The target was a DUF503 domain-containing protein from an Omnitrophica bacterium: MFIGYLKVDIYIPYCHSLKEKRQIIARIKERLRNKFNVSVAEKPSDKWQRSELSFVCVNYTKSCLDEIMLKIEEYIRFHNDLHILDTQKEIL

The starting design was an 89-residue minibinder: MTLRMLIHQVEMYARYLARRPDPISRDAGRRLLRLVAELKRARSRREIAARLAEVIEVLAEYKRESGGEHAELIDVLVRQSAKMAARYQ

The two are predicted to dock like this:
Amino acid sequence: MFIGYLKVDIYIPYCHSLKEKRQIIARIKERLRNKFNVSVAEKPSDKWQRSELSFVCVNYTKSCLDEIMLKIEEYIRFHNDLHILDTQKEIL
Amino acid sequence: MTLRMLIHQVEMYARYLARRPDPISRDAGRRLLRLVAELKRARSRREIAARLAEVIEVLAEYKRESGGEHAELIDVLVRQSAKMAARYQ
């Protein structure tokens, strides 16, 4: 059994308040949970144009974890007009 | 990162710039959108690499002209474009 960990730093250039950021991020988290079998959390922060999301998933094959993490990254990049500034991936 | 993902990220930033009230941002945005369209139609590796080099130039110019607005995002897009261009050279 393997554990996949993915961390993404997100930038939202047109976001102008913490309330707006919270709404955007909450929707993304819900959509990602519905589409992928993952646990997702946002790091607490008062920066409204930035968000750090962490994802965890389990699988019996490393290649499936790699594929899931790539698809999560694609989903974020192609939906909600977000920019990923950085990613960190690990398989444990 | 795939070429398709990079093109989309550049396009989204370009659309944001093209709608800003200042002419420097709008000009950079429109130039980037033209390059995005050319990248989507590109038929050769050499053409892709050339267009990505132009994307880098536009982003670097905008960073200087805007006094460093969005510098961190621009640096990320420039690095990603350079890596992709090297793959296609």

The site spanned a target helix carrying Glu74, Arg77 and Phe78, strands carrying Tyr11, Arg50, His83 and Leu85, and loops carrying Pro13, Tyr14, Asp81 and Leu82. The binder's first helix ran from the target helix past His83 to Tyr14, while its fourth helix lay against the strands. Nothing here was measured in a lab: every structure and every effect on binding was computed.

Each candidate was made by mutating the best binder so far, called the reference.

## Candidate 1: Met12→Leu

Met12, in the binder's first helix, rested against the target's Asp81. The Met12→Leu variant was predicted to engage the target far more strongly than the starting design did, and it became the reference. Leu12 kept the Asp81 contact and also reached the target's His83. Leucine is branched and less flexible than methionine, so it probably filled this spot more snugly.

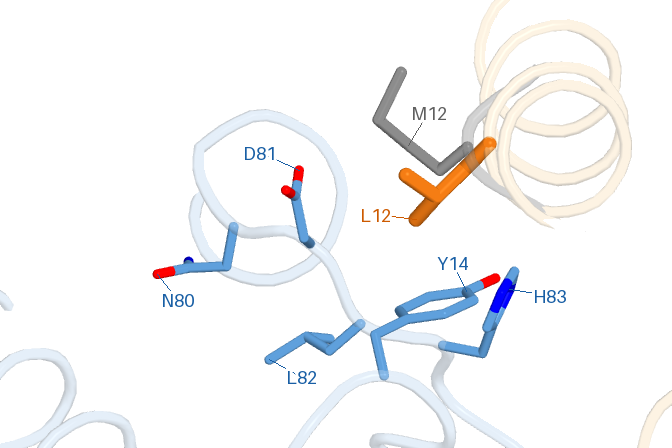
Met12→Leu, with the old side chain in gray, the new one in orange, and target residues including Asp81 and His83 in blue. The close-ups each come from a single predicted structure, whose polar contacts are dashed; only those that persist from model to model count as bonds in the text.

## Candidate 2: Met5→Glu and His8→Trp

In the first helix, Met5 touched the target's Glu74, Arg77 and Phe78, while His8 lay against Phe78 and hydrogen-bonded to the Arg77 backbone. With Met5→Glu and His8→Trp, the binder ended up with worse predicted binding.

Trp8 made the same contacts as histidine. Glu5 kept Phe78 but sat near the negatively charged Glu74, which lost its salt bridge to the binder's Arg4. Charge repulsion may have contributed to the loss.

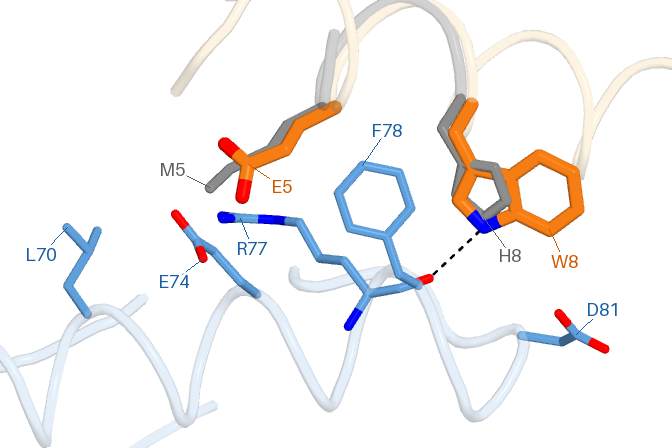
Met5→Glu and His8→Trp beside the target's Glu74, Arg77 and Phe78.

## Candidate 3: His8→Trp

Here His8→Trp came alone, replacing the ring that met the target's Phe78 and Arg77 backbone. Its computed effect on binding was detrimental. Tryptophan preserved both interactions, so the contacts did not explain the decline.

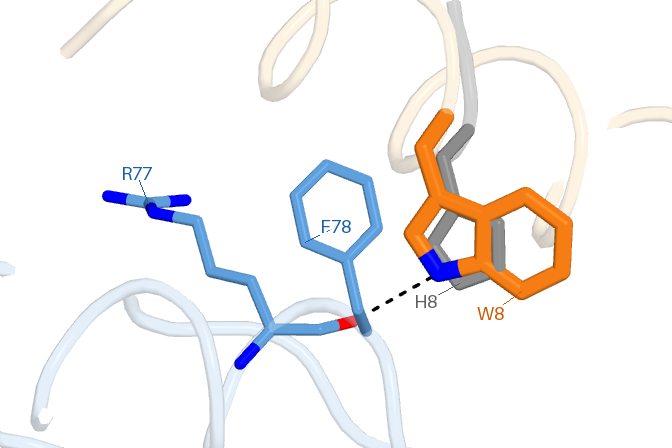
His8→Trp with the target's Arg77 and Phe78.

## Candidate 4: Gln9→Val, Leu12→Tyr, Glu72→Phe and Val76→Met

In the reference, Gln9 hydrogen-bonded to the target's His83, and Leu12 touched Asp81 and His83. On the binder's fourth helix, Glu72 formed a salt bridge with the target's Arg50, near the like-charged Asp9, and both Glu72 and Val76 contacted the target's Leu85. The variant with all four mutations was predicted to bind far less tightly than the reference.

It could not be placed reliably on the target. Losing a hydrogen bond and a salt bridge while adding bulk was a plausible cause, though no single mutation could be blamed.

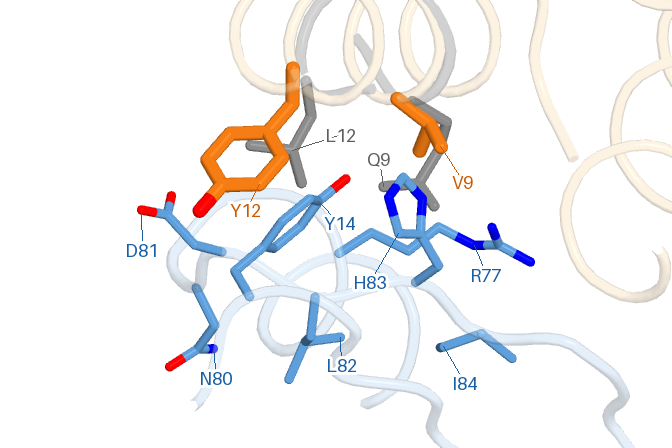
Leu12→Tyr and Gln9→Val, overlaid on the reference pose near the target's Arg77, Asp81 and His83.

## Candidate 5: Met5→Glu and Gln9→His

The binder's Met5 lay across Glu74, Arg77 and Phe78 of the target helix, and its Gln9 hydrogen-bonded to His83. In the prediction, the double variant engaged the target far less strongly than the reference did.

The new contacts looked attractive: Glu5 formed a salt bridge with Arg77 and still touched Phe78, while His9 hydrogen-bonded to both Arg77 and His83. Apart from the lost packing against Glu74, they offered little explanation for so large a drop.

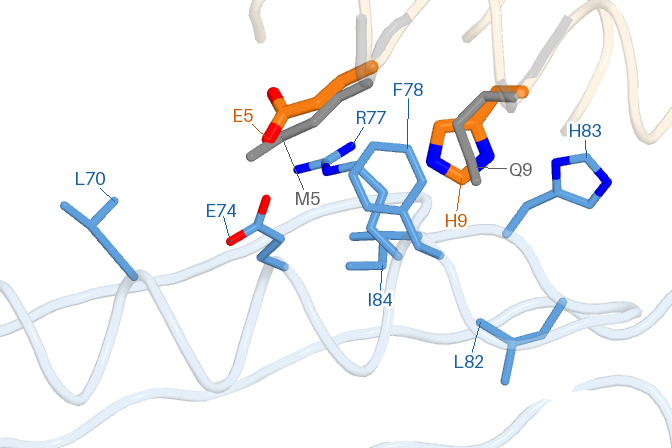
Gln9→His and Met5→Glu among the target's Glu74, Arg77, Phe78 and His83.

## Candidate 6: Met5→Glu, His8→Trp, Gln9→His and Tyr16→Phe

Three familiar mutations returned at the positions facing the target helix and His83, joined by one at Tyr16, which leaned on the target's Tyr14. With all four, the binder ended up with better predicted binding, and it became the reference.

Glu5 paired with the target's Arg77, despite the like charge of Glu73 nearby. Trp8 held Phe78 and the Arg77 backbone, His9 bridged Arg77 and His83, and Phe16 touched Pro13 as well as Tyr14. Elsewhere, the binder's His70 settled against the target's Tyr11 and Pro13, its Glu72 shifted its packing from Leu85 to Arg50, and its Arg4 lost the salt bridge to Glu74.

Dropping the tyrosine hydroxyl may have let the binder sit better against the Pro13 loop. However, Tyr16→Phe was never tried alone, and the other three mutations had lost in smaller sets, so the credit belonged to the combination.

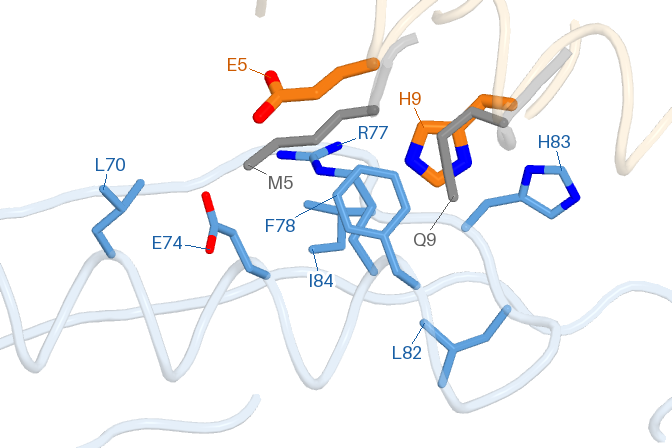
Gln9→His and Met5→Glu, two of the four mutations, with the target's Arg77, Phe78 and His83.

## Candidate 7: Trp8→Arg, His9→Glu, Glu72→Asp and Val76→Tyr

Between them, Trp8 and His9 held the target's Arg77, Phe78 and His83. Glu72 met the target's Tyr11 and Arg50, and Val76 met Leu85. The modelled effect of these four mutations on binding was strongly detrimental.

No dependable bound arrangement emerged. Arg8 could have been repelled by Arg77, and the shorter Asp72 might have struggled to reach Arg50, but the individual effects could not be separated.

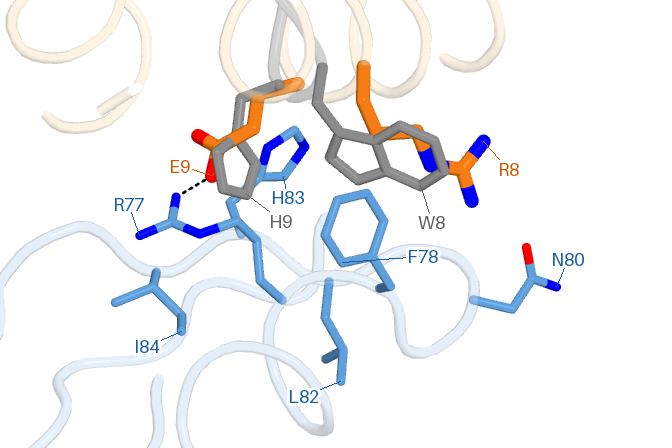
His9→Glu and Trp8→Arg near the target's Arg77, Phe78 and His83.

## Candidate 8: Leu12→Val

By now Leu12 nestled against the target's Asp81, Leu82 and His83. The Leu12→Val variant was expected to bind far less tightly than the reference, and its position on the target was uncertain. Valine is shorter and less comfortable in a helix. Together with the methionine result, this suggested that the spot needed leucine's particular shape as well as its hydrophobicity.

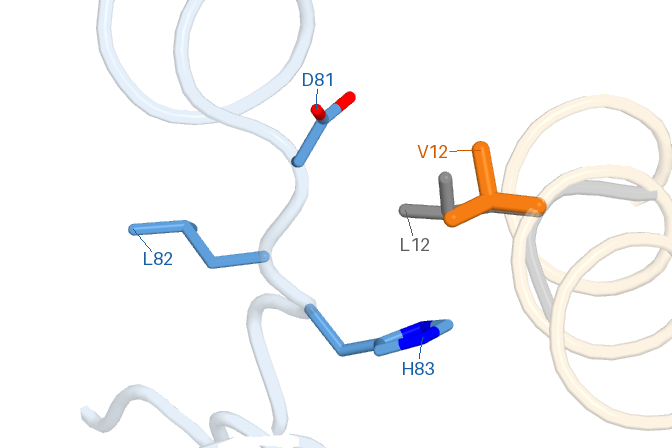
Leu12→Val, superimposed on the reference pose beside the target's Asp81, Leu82 and His83.

## Candidate 9: Glu72→Gln

Glu72 lay against the target's Tyr11 and Arg50, forming a salt bridge with the latter. The Glu72→Gln variant was computed to engage the target far less strongly than the reference did, with no trustworthy placement. Glutamine is about the same size as glutamate but neutral, which pointed to the charge pairing with Arg50 as the important feature.

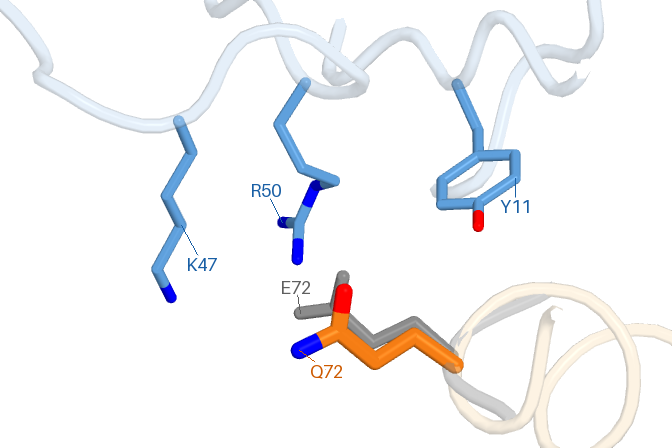
Glu72→Gln, laid onto the reference pose with the target's Tyr11, Lys47 and Arg50.

## Candidate 10: Phe16→Trp

Phe16 covered Pro13 and Tyr14 in the target loop. With Phe16→Trp, the binder ended up with far worse predicted binding. Trp16 still touched both residues, but farther along the helix, the binder's Trp8 lost its hydrogen bond to the target's Arg77 backbone. The larger ring may have nudged the whole helix out of position.

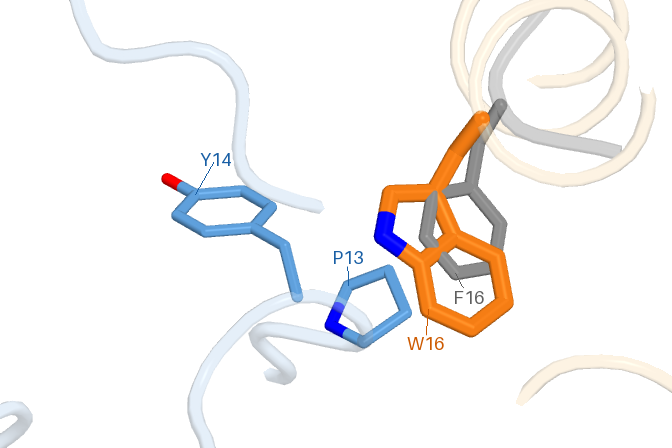
Phe16→Trp next to the target's Pro13 and Tyr14.

## Candidate 11: Tyr13→Phe and Ile56→Val

The binder's Tyr13, in the first helix, only grazed the target's His83, and Ile56, in the third, had no consistent contact with the target. The predicted effect of the pair on binding was favorable, and this candidate became the reference.

Phe13 and Val56 stayed just as peripheral, but the binder's His70 gained a hydrogen bond to the target's Tyr11. A small adjustment in the binder's own packing may have been responsible, arising from either mutation or both.

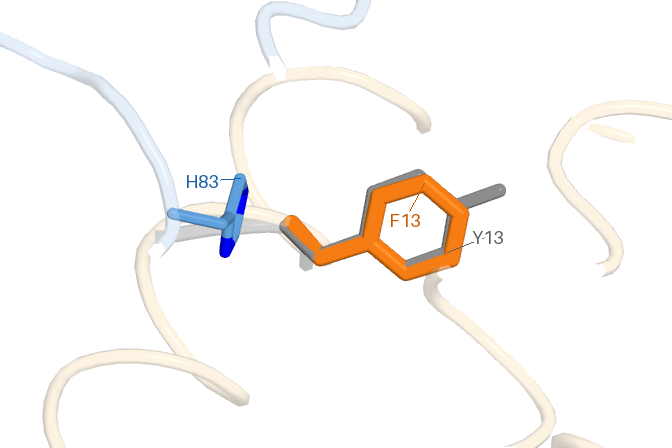
Tyr13→Phe with the target's His83.

## Candidate 12: His70→Phe

His70, in a binder loop, sat against the target's Tyr11 and Pro13 and hydrogen-bonded to Tyr11. The His70→Phe variant was predicted to bind far less tightly than the reference, and no convincing complex was found. Phenylalanine offers a ring but cannot make that hydrogen bond, so histidine's polarity or smaller size probably mattered.

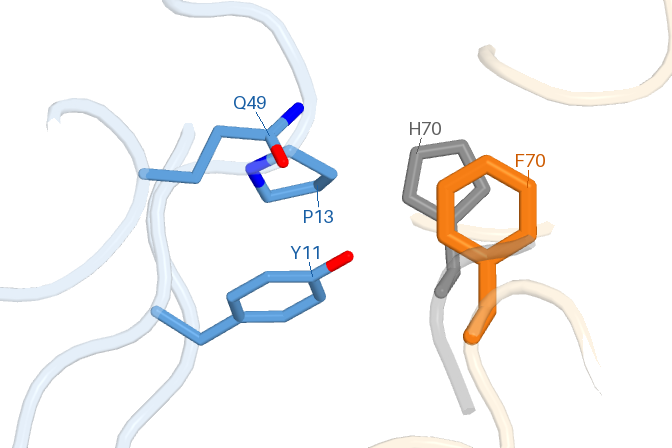
His70→Phe near the target's Tyr11, Pro13 and Gln49.

## Candidate 13: Leu73→Glu

From the binder's fourth helix, Leu73 pressed against Tyr11, His83 and Leu85 on the target's strands. As modelled, the Leu73→Glu variant engaged the target far less strongly than the reference did. Its contacts could not be assigned with confidence, but burying a charge against this largely nonpolar patch was likely to be costly.

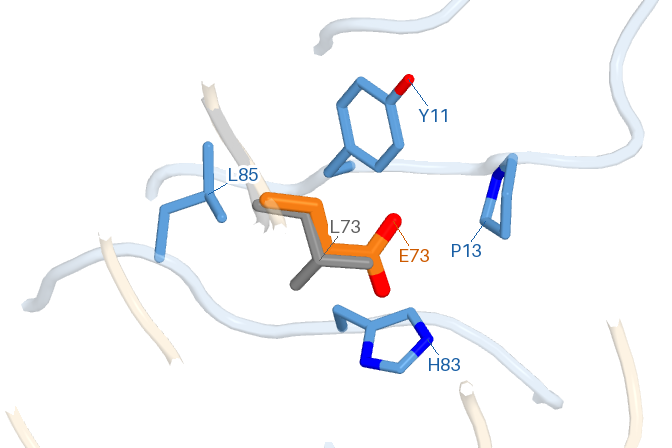
Leu73→Glu, overlaid on the reference pose with the target's Tyr11, His83 and Leu85.

## Candidate 14: Glu5→Tyr, Trp8→Tyr, His9→Gln and Glu72→Met

Glu5 and Glu72 formed salt bridges with the target's Arg77 and Arg50, respectively. Trp8 and His9 both hydrogen-bonded to Arg77, while also contacting Phe78 and His83 in turn. With all four replaced, the binder ended up with far worse computed binding.

Much of the packing survived: Tyr5 touched Arg77 and Phe78, Tyr8 touched Phe78, and Met72 touched Arg50. Gln9 still hydrogen-bonded to His83. Yet both salt bridges and the hydrogen bonds to Arg77 were gone, suggesting that packing was a poor substitute for polar partners at these arginines.

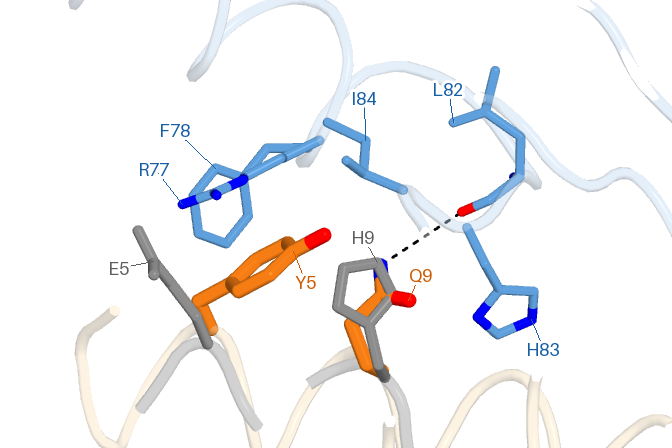
His9→Gln and Glu5→Tyr beside the target's Arg77, Phe78 and His83.

## Candidate 15: His70→Glu and Leu73→Ser

His70 and Leu73 shared the target's Tyr11, with His70 also reaching Pro13 and Leu73 reaching His83 and Leu85. The predicted effect of mutating both was severely detrimental, and the binder had no well-defined position. Serine, like glutamate before it, probably left the strand patch without hydrophobic cover, although losing the histidine could have mattered as much.

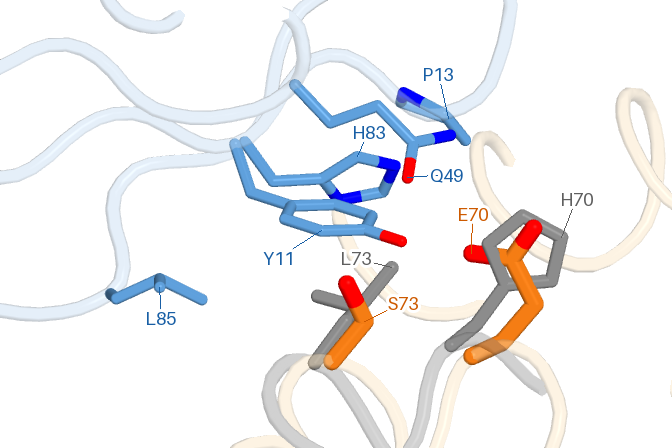
Leu73→Ser and His70→Glu, superimposed on the reference pose near the target's Tyr11, Pro13, His83 and Leu85.

## Candidate 16: Glu5→Leu and His9→Asn

Glu5 paired with the target's Arg77, while His9 linked Arg77 and His83. The double variant was expected to bind far less tightly than the reference. Leu5 touched Arg77 without a salt bridge, and Asn9 kept a hydrogen bond to Arg77 but lost His83. Either loss could have contributed.

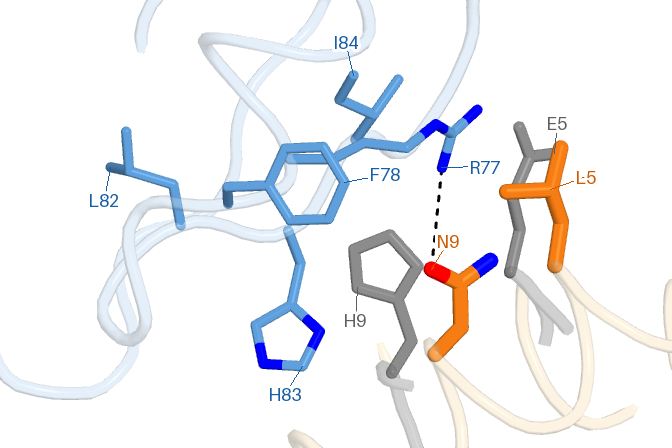
His9→Asn and Glu5→Leu with the target's Arg77, Phe78 and His83.

## The resulting design

Candidate 11 was the best overall, with far better predicted binding than the start and a confidently modelled interface. It carried Met5→Glu, His8→Trp, Gln9→His, Met12→Leu, Tyr13→Phe, Tyr16→Phe and Ile56→Val.

Its sequence was: MTLRELIWHVELFARFLARRPDPISRDAGRRLLRLVAELKRARSRREIAARLAEVVEVLAEYKRESGGEHAELIDVLVRQSAKMAARYQ

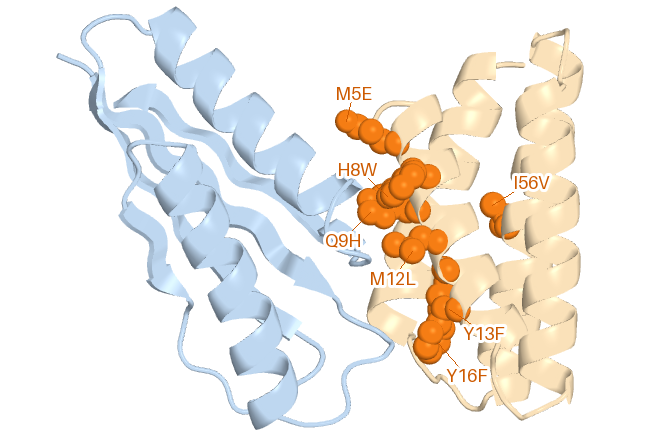
The whole final complex, with the target in pale blue, the binder in pale orange, and side chains that differ from the start as orange spheres.

## What this target wanted

On the binder's first helix, the predictions favored leucine at position 12, fitted against the target's Asp81, Leu82 and His83, and phenylalanine at 16, against Pro13 and Tyr14. They also favored Glu5, Trp8 and His9 around the target's Arg77, supplying a negative charge, a ring against Phe78 and a hydrogen-bonding link to His83. Those three paid off only when introduced together with Phe16.

On the other side of the interface, the predictions favored a small polar ring at binder position 70 for the target's Tyr11, a glutamate at 72 for Arg50, and a hydrophobic leucine at 73 over Tyr11, His83 and Leu85. The binder's Val76 also covered Leu85, though it was never changed alone.

The changes to avoid, by these predictions, were shortening the side chain at 12, enlarging the ring at 16 to tryptophan, making 70 nonpolar, neutralizing 72, putting a charge at 73, and stripping the target's Arg77 and His83 of their polar partners.